The target is an HK97 gp10 family phage protein from Archangiaceae.

Target sequence: MPPRRNSRIRVKMKVDVRPLRLLRDNAQQVLRALDHPLRDAARLILDISLFFVPRGGAPGDPLNLADTAFLDGPFFNPERKSSTWTCGYAHPAAGAIHQGFHWGDALKPPPDFLRRATKGISRQLKKGVGTVLMQEIAKLTS

Starting minibinder sequence: QETLRDLAEFFRENREEFGEWLAARGYRVNPPGERDAEGRPVNPPAATNISPEEAAELYIEFYKEKKREQ

This is the structural model for those sequences.
């Protein structure tokens, strides 16, 4: 049975260019330029998080969380002038995992492990997005 | 300086070395359980003693260290 999106543990890497007029008036160009830093951040977060995910047995086993890892995007929202990349795990028990369920041993993933991995690289994420935004602003004002 | 692309690609190429680098510093991440001479589990696996946030921060230090060696 393929994983379902509704049974997922995930974080979203999202940029919204509406707050700055120059960027929102050129949103398609700016959002396309931001694709690489958003994807690279999501990939790194996923890879770091995989250290903490226990390995299970048979397919569909709750301990097989690592086998459901995904990286998905880009999703462009023209109305909100935003772009999103998503990483996470598509697991049948995603709700229980997010509540910090007890597996009965020390191998369960830490609570909020994806969000915490994201926090650990937040400086690099801000720098990467900021660099691209400054480059796009320079193009638009030259 | 480090870019997100460089960080992500370097991790994939050096994941095992980063794990060894952590272990050398006393960090345990998802460690295997101990087994006796007959292969039977002896004790529960030792607990992970590093958070995902700390692991991400340590990866940045590992990356910087390896780039200085080049």
């Amino acid at each position: 049975m393929p994983p379902r999106r509704n049974s997922r543990i995930r974080v979203k890497m999202k940029v919204d260019v509406r707050p700055l007029r120059l960027l929102r008036d050129n949103a398609q160009q700016v959002l396309r330029a931001l694709d690489h830093p958003l994807r690279d951040a999501a990939r790194l977060i996923l890879d770091i998080s995989l250290f903490f995910v226990p390995r299970g047995g048979a397919p569909g086993d709750p301990l097989n969380l690592a086998d459901t890892a995904f990286l998905d995007g880009p999703f462009f929202n023209p109305e909100r002038k935003s772009s999103t990349w998503t990483c996470g795990y598509a697991h049948p028990a995603a709700g229980a995992i997010h509540q910090g369920f007890h597996w009965g041993d020390a191998l369960k993933p830490p609570p909020d492990f994806l969000r915490r991995a994201t926090k650990g690289i937040s400086r690099q994420l801000k720098k990467g997005v900021g660099t691209v935004l400054m480059q796009e602003i320079a193009k638009l004002t030259s | 300086q480090e870019t997100l692309r460089d960080l992500a690609e370097f991790f994939r190429e050096n994941r095992e070395e980063f794990g060894e680098w952590l272990a050398a510093r006393g960090y345990r991440v998802n460690p295997p359980g101990e087994r006796d001479a007959e292969g039977r589990p002896v004790n529960p696996p030792a607990a992970t003693n590093i958070s995902p946030e700390e692991a991400a921060e340590l990866y940045i230090e590992f990356y910087k260290e390896k780039k200085r060696e080049q």

Nothing here is measured: every structure and every effect on binding is a model's prediction.

With F11L, the binder is predicted to hold the target more tightly. Phe11, in the binder's first helix, lies against target Leu44, Asp47, Ile48 and Phe51, and leucine keeps all but Phe51. Binder Leu7 and Ala8 now reach target Leu44, and Ala8 also meets Arg43, suggesting that the smaller side chain lets the helix settle closer. This mutant becomes the baseline.

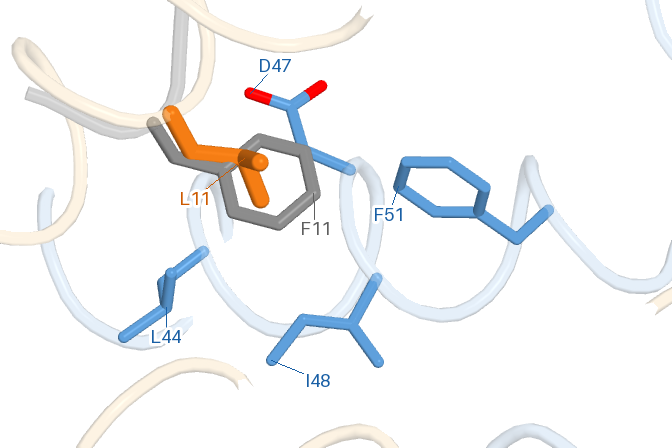
F11L beside target Leu44, Asp47, Ile48 and Phe51, with the old side chain gray, the new one orange and target residues blue. In every panel, a dashed line is a polar contact in that particular model; the description keeps to bonds found in a majority of the models.

R15H/I50L/S51T/E53A strongly disfavors binding in the model. Binder His15 still touches target Phe51 but lacks the arginine's hydrogen bond to the Asp47 backbone, and Ala53 cannot form the glutamate's salt bridge to target Arg116. In the binder loop, Leu50 stays on target Phe52, while Thr51 has no steady partner. The pose shifts, and no single substitution can be blamed. The baseline stands.

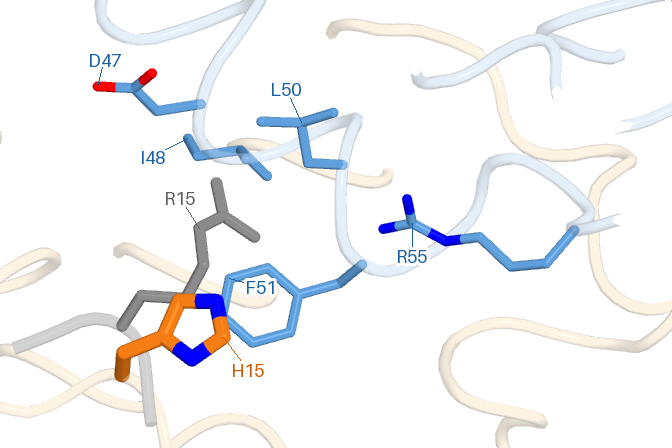
R15H with target Asp47, Leu50, Phe51 and Arg55.

With E9D/R12E/A46R/K64R, the predicted interaction benefits. Binder Arg12 sits near the like charge of target Arg43, whereas Glu12 and Asp9 both form salt bridges with it. Binder Arg46 and Arg64 make no steady contact. Charge matching is therefore the likeliest explanation, despite Glu12 lying near target Asp47, though no substitution is isolated. All four enter the baseline.

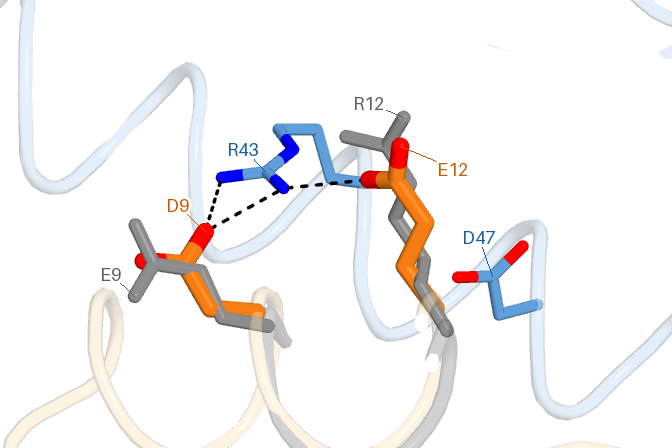
R12E and E9D with target Arg43 and Asp47.

D9E/L11F/P45Y/T48P is predicted to bind far more loosely than the baseline. Binder Glu9 loses the salt bridge to target Arg43, and with Phe11 restored, binder Ala8 leaves Arg43 and Leu44. In the binder loop, Pro48 gives up the threonine's contact with target Phe52. Tyr45 gains contacts with target Phe52 and Leu107 through Pro109, which apparently do not compensate. The mutant is discarded.

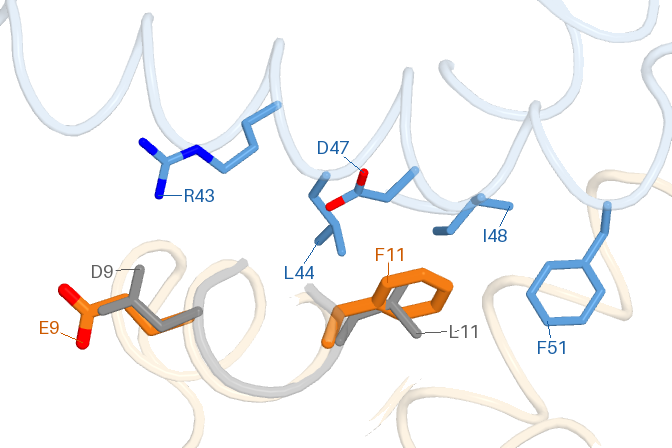
L11F and D9E with target Arg43, Leu44, Asp47, Ile48 and Phe51.

A37E leaves the binder's predicted affinity about where it is. Neither side chain at this loop position makes steady contact with the target, so the added charge has no evident partner. Ala37 stays.

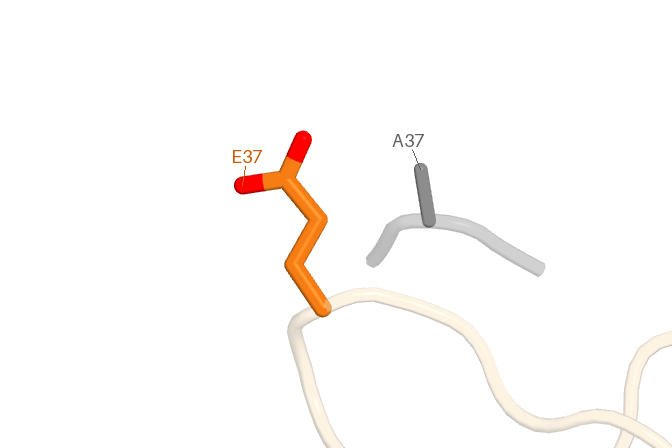
A37E, with the old binder laid onto the new pose and no target residue close enough to draw.

Y59F, in the binder's second helix, has a neutral influence on computed binding. Either ring rests on target Leu44, which suggests that the tyrosine hydroxyl adds little. The baseline keeps Tyr59.

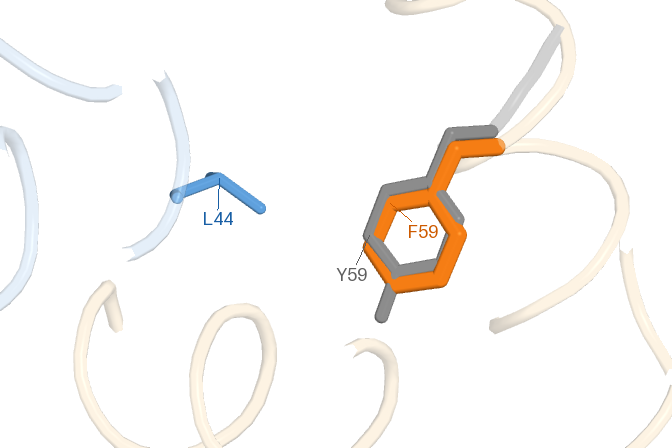
Y59F with target Leu44.

With L4I/L11F/P45Y/I50L, the modelled interaction suffers greatly. Binder Leu4 spans target Pro37 and Ala41 on one helix and Gln124 and Leu125 on another, whereas the β-branched Ile4 reaches only the former helix. Phe11 regains target Phe51 as binder Ala8 loses Arg43. In the loop, Tyr45 meets target Phe51 and Arg55 and Leu50 meets Phe52, but binder Asn30 loses its backbone hydrogen bond to Phe51. The causes cannot be separated, and nothing is kept.

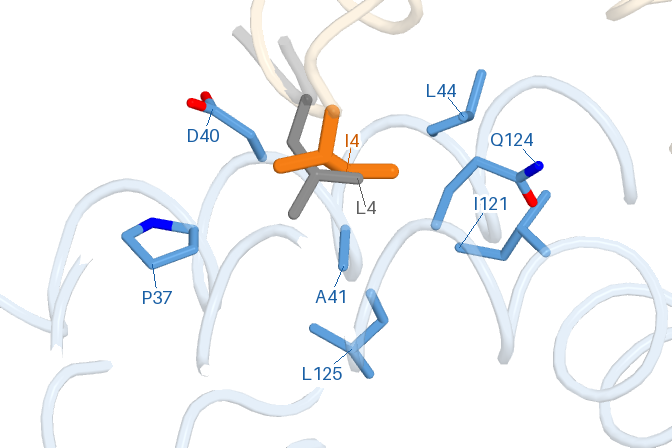
L4I with target Pro37, Asp40, Ala41, Leu44, Gln124 and Leu125.

L4N/P31M/G33I/Y59I is expected to be a much looser binder than the baseline. Binder Asn4 hydrogen-bonds to target Gln124 and the Leu125 backbone, but places a polar amide in a largely hydrophobic site. Met31 loses the proline's backbone hydrogen bond to target Arg55, and Ile33 only grazes the target. Binder Ile59 moves to target Ile48, and Leu11 also leaves Leu44. Poorer cover of Leu44 may contribute to the loss. The baseline is retained.

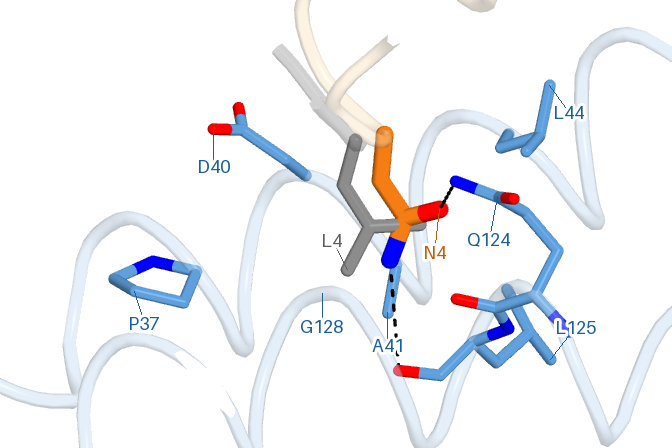
L4N with target Pro37, Asp40, Ala41, Leu44, Gln124 and Leu125.

With G19L/N30P/P52L/Y59L, the binder is predicted to grip the target far more weakly. Binder Asn30 hydrogen-bonds to target Phe51, Phe52 and Arg55, largely through backbone atoms, and proline, which has no amide hydrogen, keeps none of these bonds. Binder Leu52 loses the proline's contacts with target Pro110 and Arg116, Leu59 trades target Leu44 for Ile48, and Leu19 finds no steady partner. Several of these losses could matter, and the mutant is dropped.

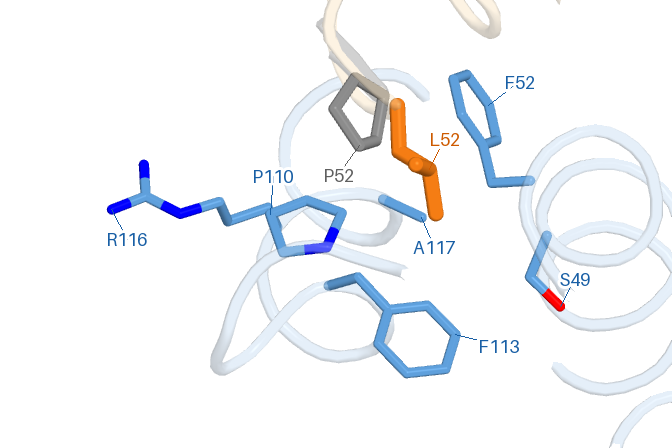
P52L with target Ser49, Phe52, Pro110, Phe113, Arg116 and Ala117.

L4M neither favors nor disfavors predicted binding. Binder Met4 exchanges target Pro37 for Asp40 but keeps Ala41, Gln124 and Leu125. A flexible hydrophobic side chain that still bridges both target helices seems sufficient. Leu4 remains.

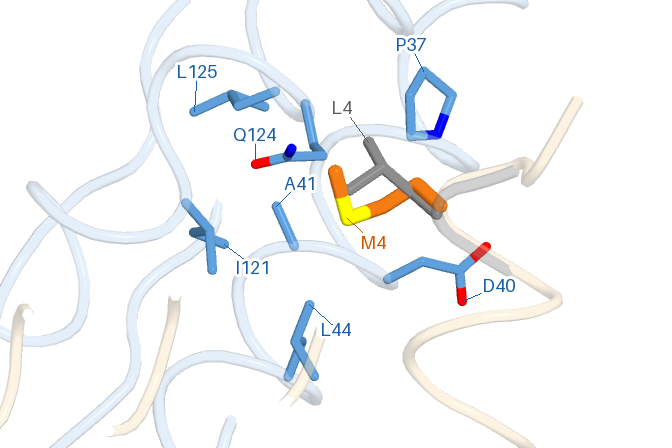
L4M with target Pro37, Asp40, Ala41, Gln124 and Leu125.

With S51T, the computed interaction is essentially unaffected. Binder Ser51 only brushes target Phe52 and Arg116, and threonine sits against Arg116 without evident gain. This tolerance suggests that the other substitutions drive the loss in R15H/I50L/S51T/E53A, although the baseline has since changed. Ser51 is kept.

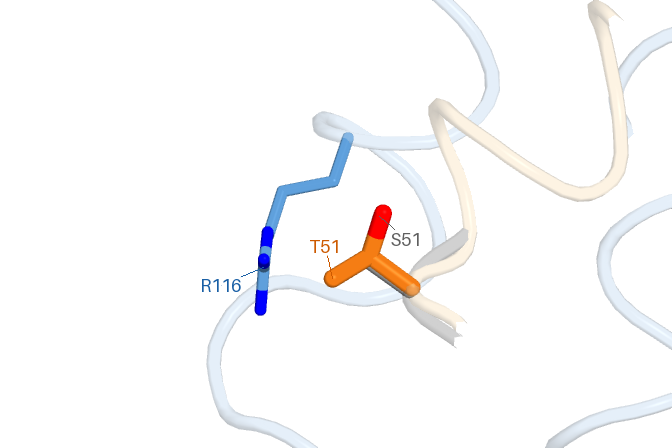
S51T with target Arg116.

L7S is predicted to be a looser binder than the baseline. Binder Leu7 lies against target Leu44 and Gln124, while serine offers only a hydrogen bond to Gln124. Binder Ala8 also loses Leu44, and Leu4 loses Leu125. The polar bond apparently cannot replace the hydrophobic packing, and Leu7 stays.

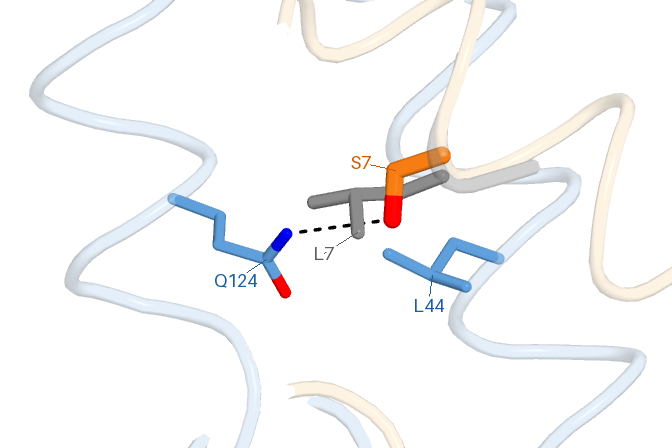
L7S with target Leu44 and Gln124.

A8W weakens the binder's predicted hold on the target. Binder Ala8 fits against target Asp40, Arg43 and Leu44. Tryptophan keeps the latter two and hydrogen-bonds to Asp47, but the salt bridges from binder Arg5 to Asp40 and Asp9 to Arg43 disappear, as does the contact of Leu11 with Leu44. The bulky ring probably displaces its neighbors, and the baseline keeps Ala8.

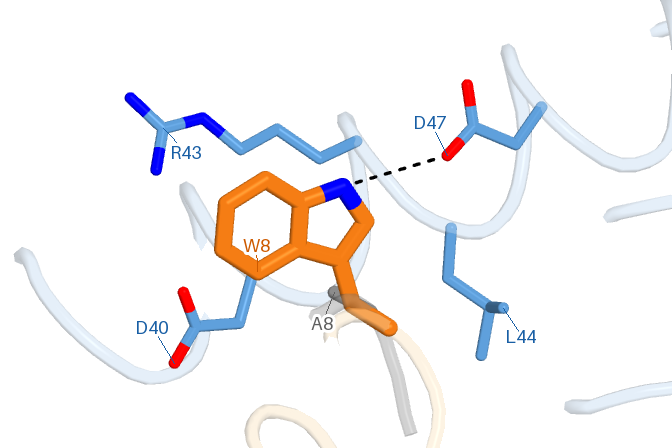
A8W with target Asp40, Arg43, Leu44 and Asp47.

R35Q, in the binder loop, has a neutral effect on modelled binding. Arg35 forms a salt bridge with target Asp67, and glutamine makes no steady contact. The bridge thus seems dispensable, perhaps because it is exposed to solvent. The substitution is not adopted.

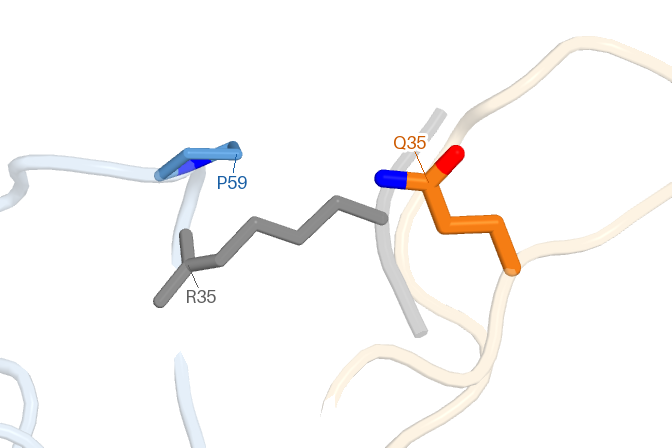
R35Q near target Pro59, with the old binder laid onto the new pose.

With D9E/L11F/E12R/R46A, the predicted interaction suffers heavily. This mutant restores the starting sequence except for Arg64. Both salt bridges to target Arg43 vanish, and binder Arg12 again faces that like charge. With Phe11 back, binder Leu7 and Ala8 lose target Leu44, while position 46 has no steady contact either way. The result supports the earlier reading of fit and charge, and the baseline stands.

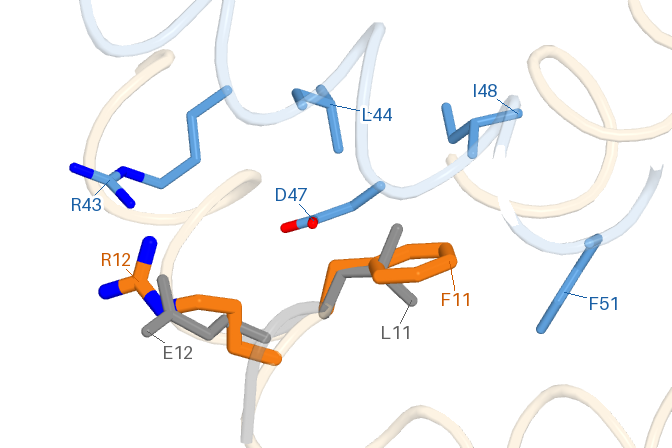
L11F and E12R with target Arg43, Leu44, Asp47, Ile48 and Phe51.

E57K is predicted to bind on a par with the baseline. Lys57, in the binder's second helix, settles against target Gly120, which the glutamate only skims, while binder Glu53 loses its salt bridge to target Arg116. These changes may offset each other, or both may be minor. Glu57 is retained.

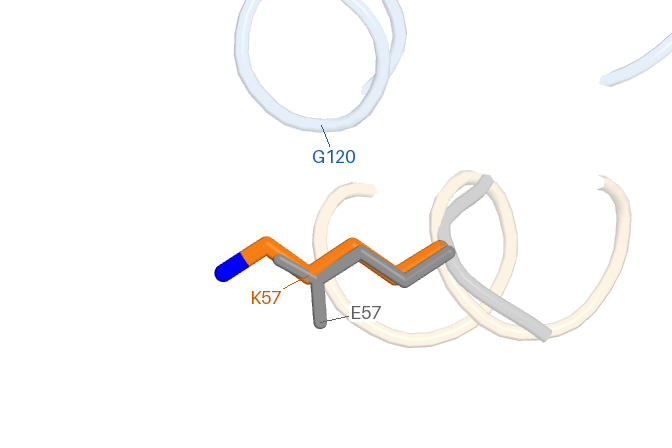
E57K with target Gly120.

With L11I, the binder is expected to hold the target much as the baseline does. Binder Ile11 keeps target Asp47 and Ile48 but loses Leu44, and binder Tyr59 gains Ile48. Either medium-sized aliphatic side chain appears to suit this position. Leu11 stays.

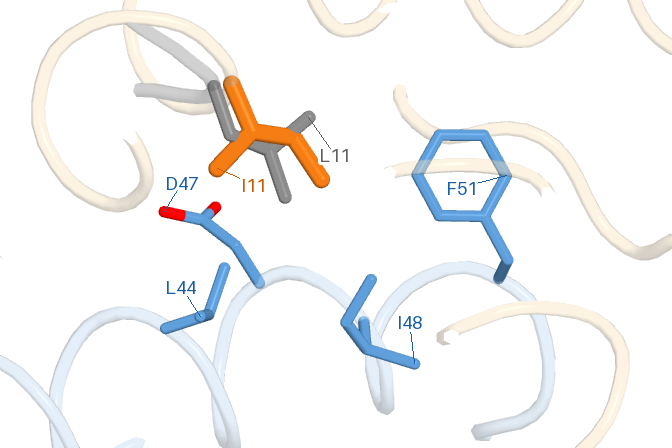
L11I with target Leu44, Asp47, Ile48 and Phe51.

The best design overall is E9D/F11L/R12E/A46R/K64R, which has a confidently modelled interface and is predicted to bind far better than the start.

Final sequence: QETLRDLADFLEENREEFGEWLAARGYRVNPPGERDAEGRPVNPPRATNISPEEAAELYIEFYREKKREQ

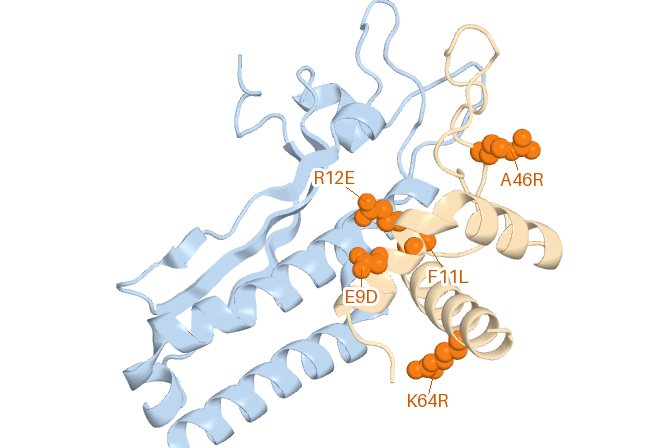
The final complex, with the target pale blue, the binder pale orange and side chains that differ from the start shown as orange spheres.

The predictions favor a binder whose first helix lies closely along target Asp40 to Ile48. This calls for leucine or methionine at binder position 4, reaching across to target Gln124 and Leu125, a hydrophobic Leu7 on target Leu44, a small Ala8, and leucine or isoleucine at position 11. They also favor binder Asp9 and Glu12 opposite target Arg43, although these are tested only together.

Elsewhere, binder Asn30 and Pro31 hydrogen-bond along target Phe51 to Arg55, binder Pro52 sits among target Phe52, Pro110 and Phe113, and either tyrosine or phenylalanine at binder position 59 covers target Leu44. Keeping these is prudent, though the evidence against other replacements comes only from combined mutants. Binder positions 35, 37, 51 and 57 tolerate the substitutions tried. The predictions disfavor a small polar residue at binder position 7, bulk at 8, phenylalanine at 11 and, probably, a positive charge facing target Arg43.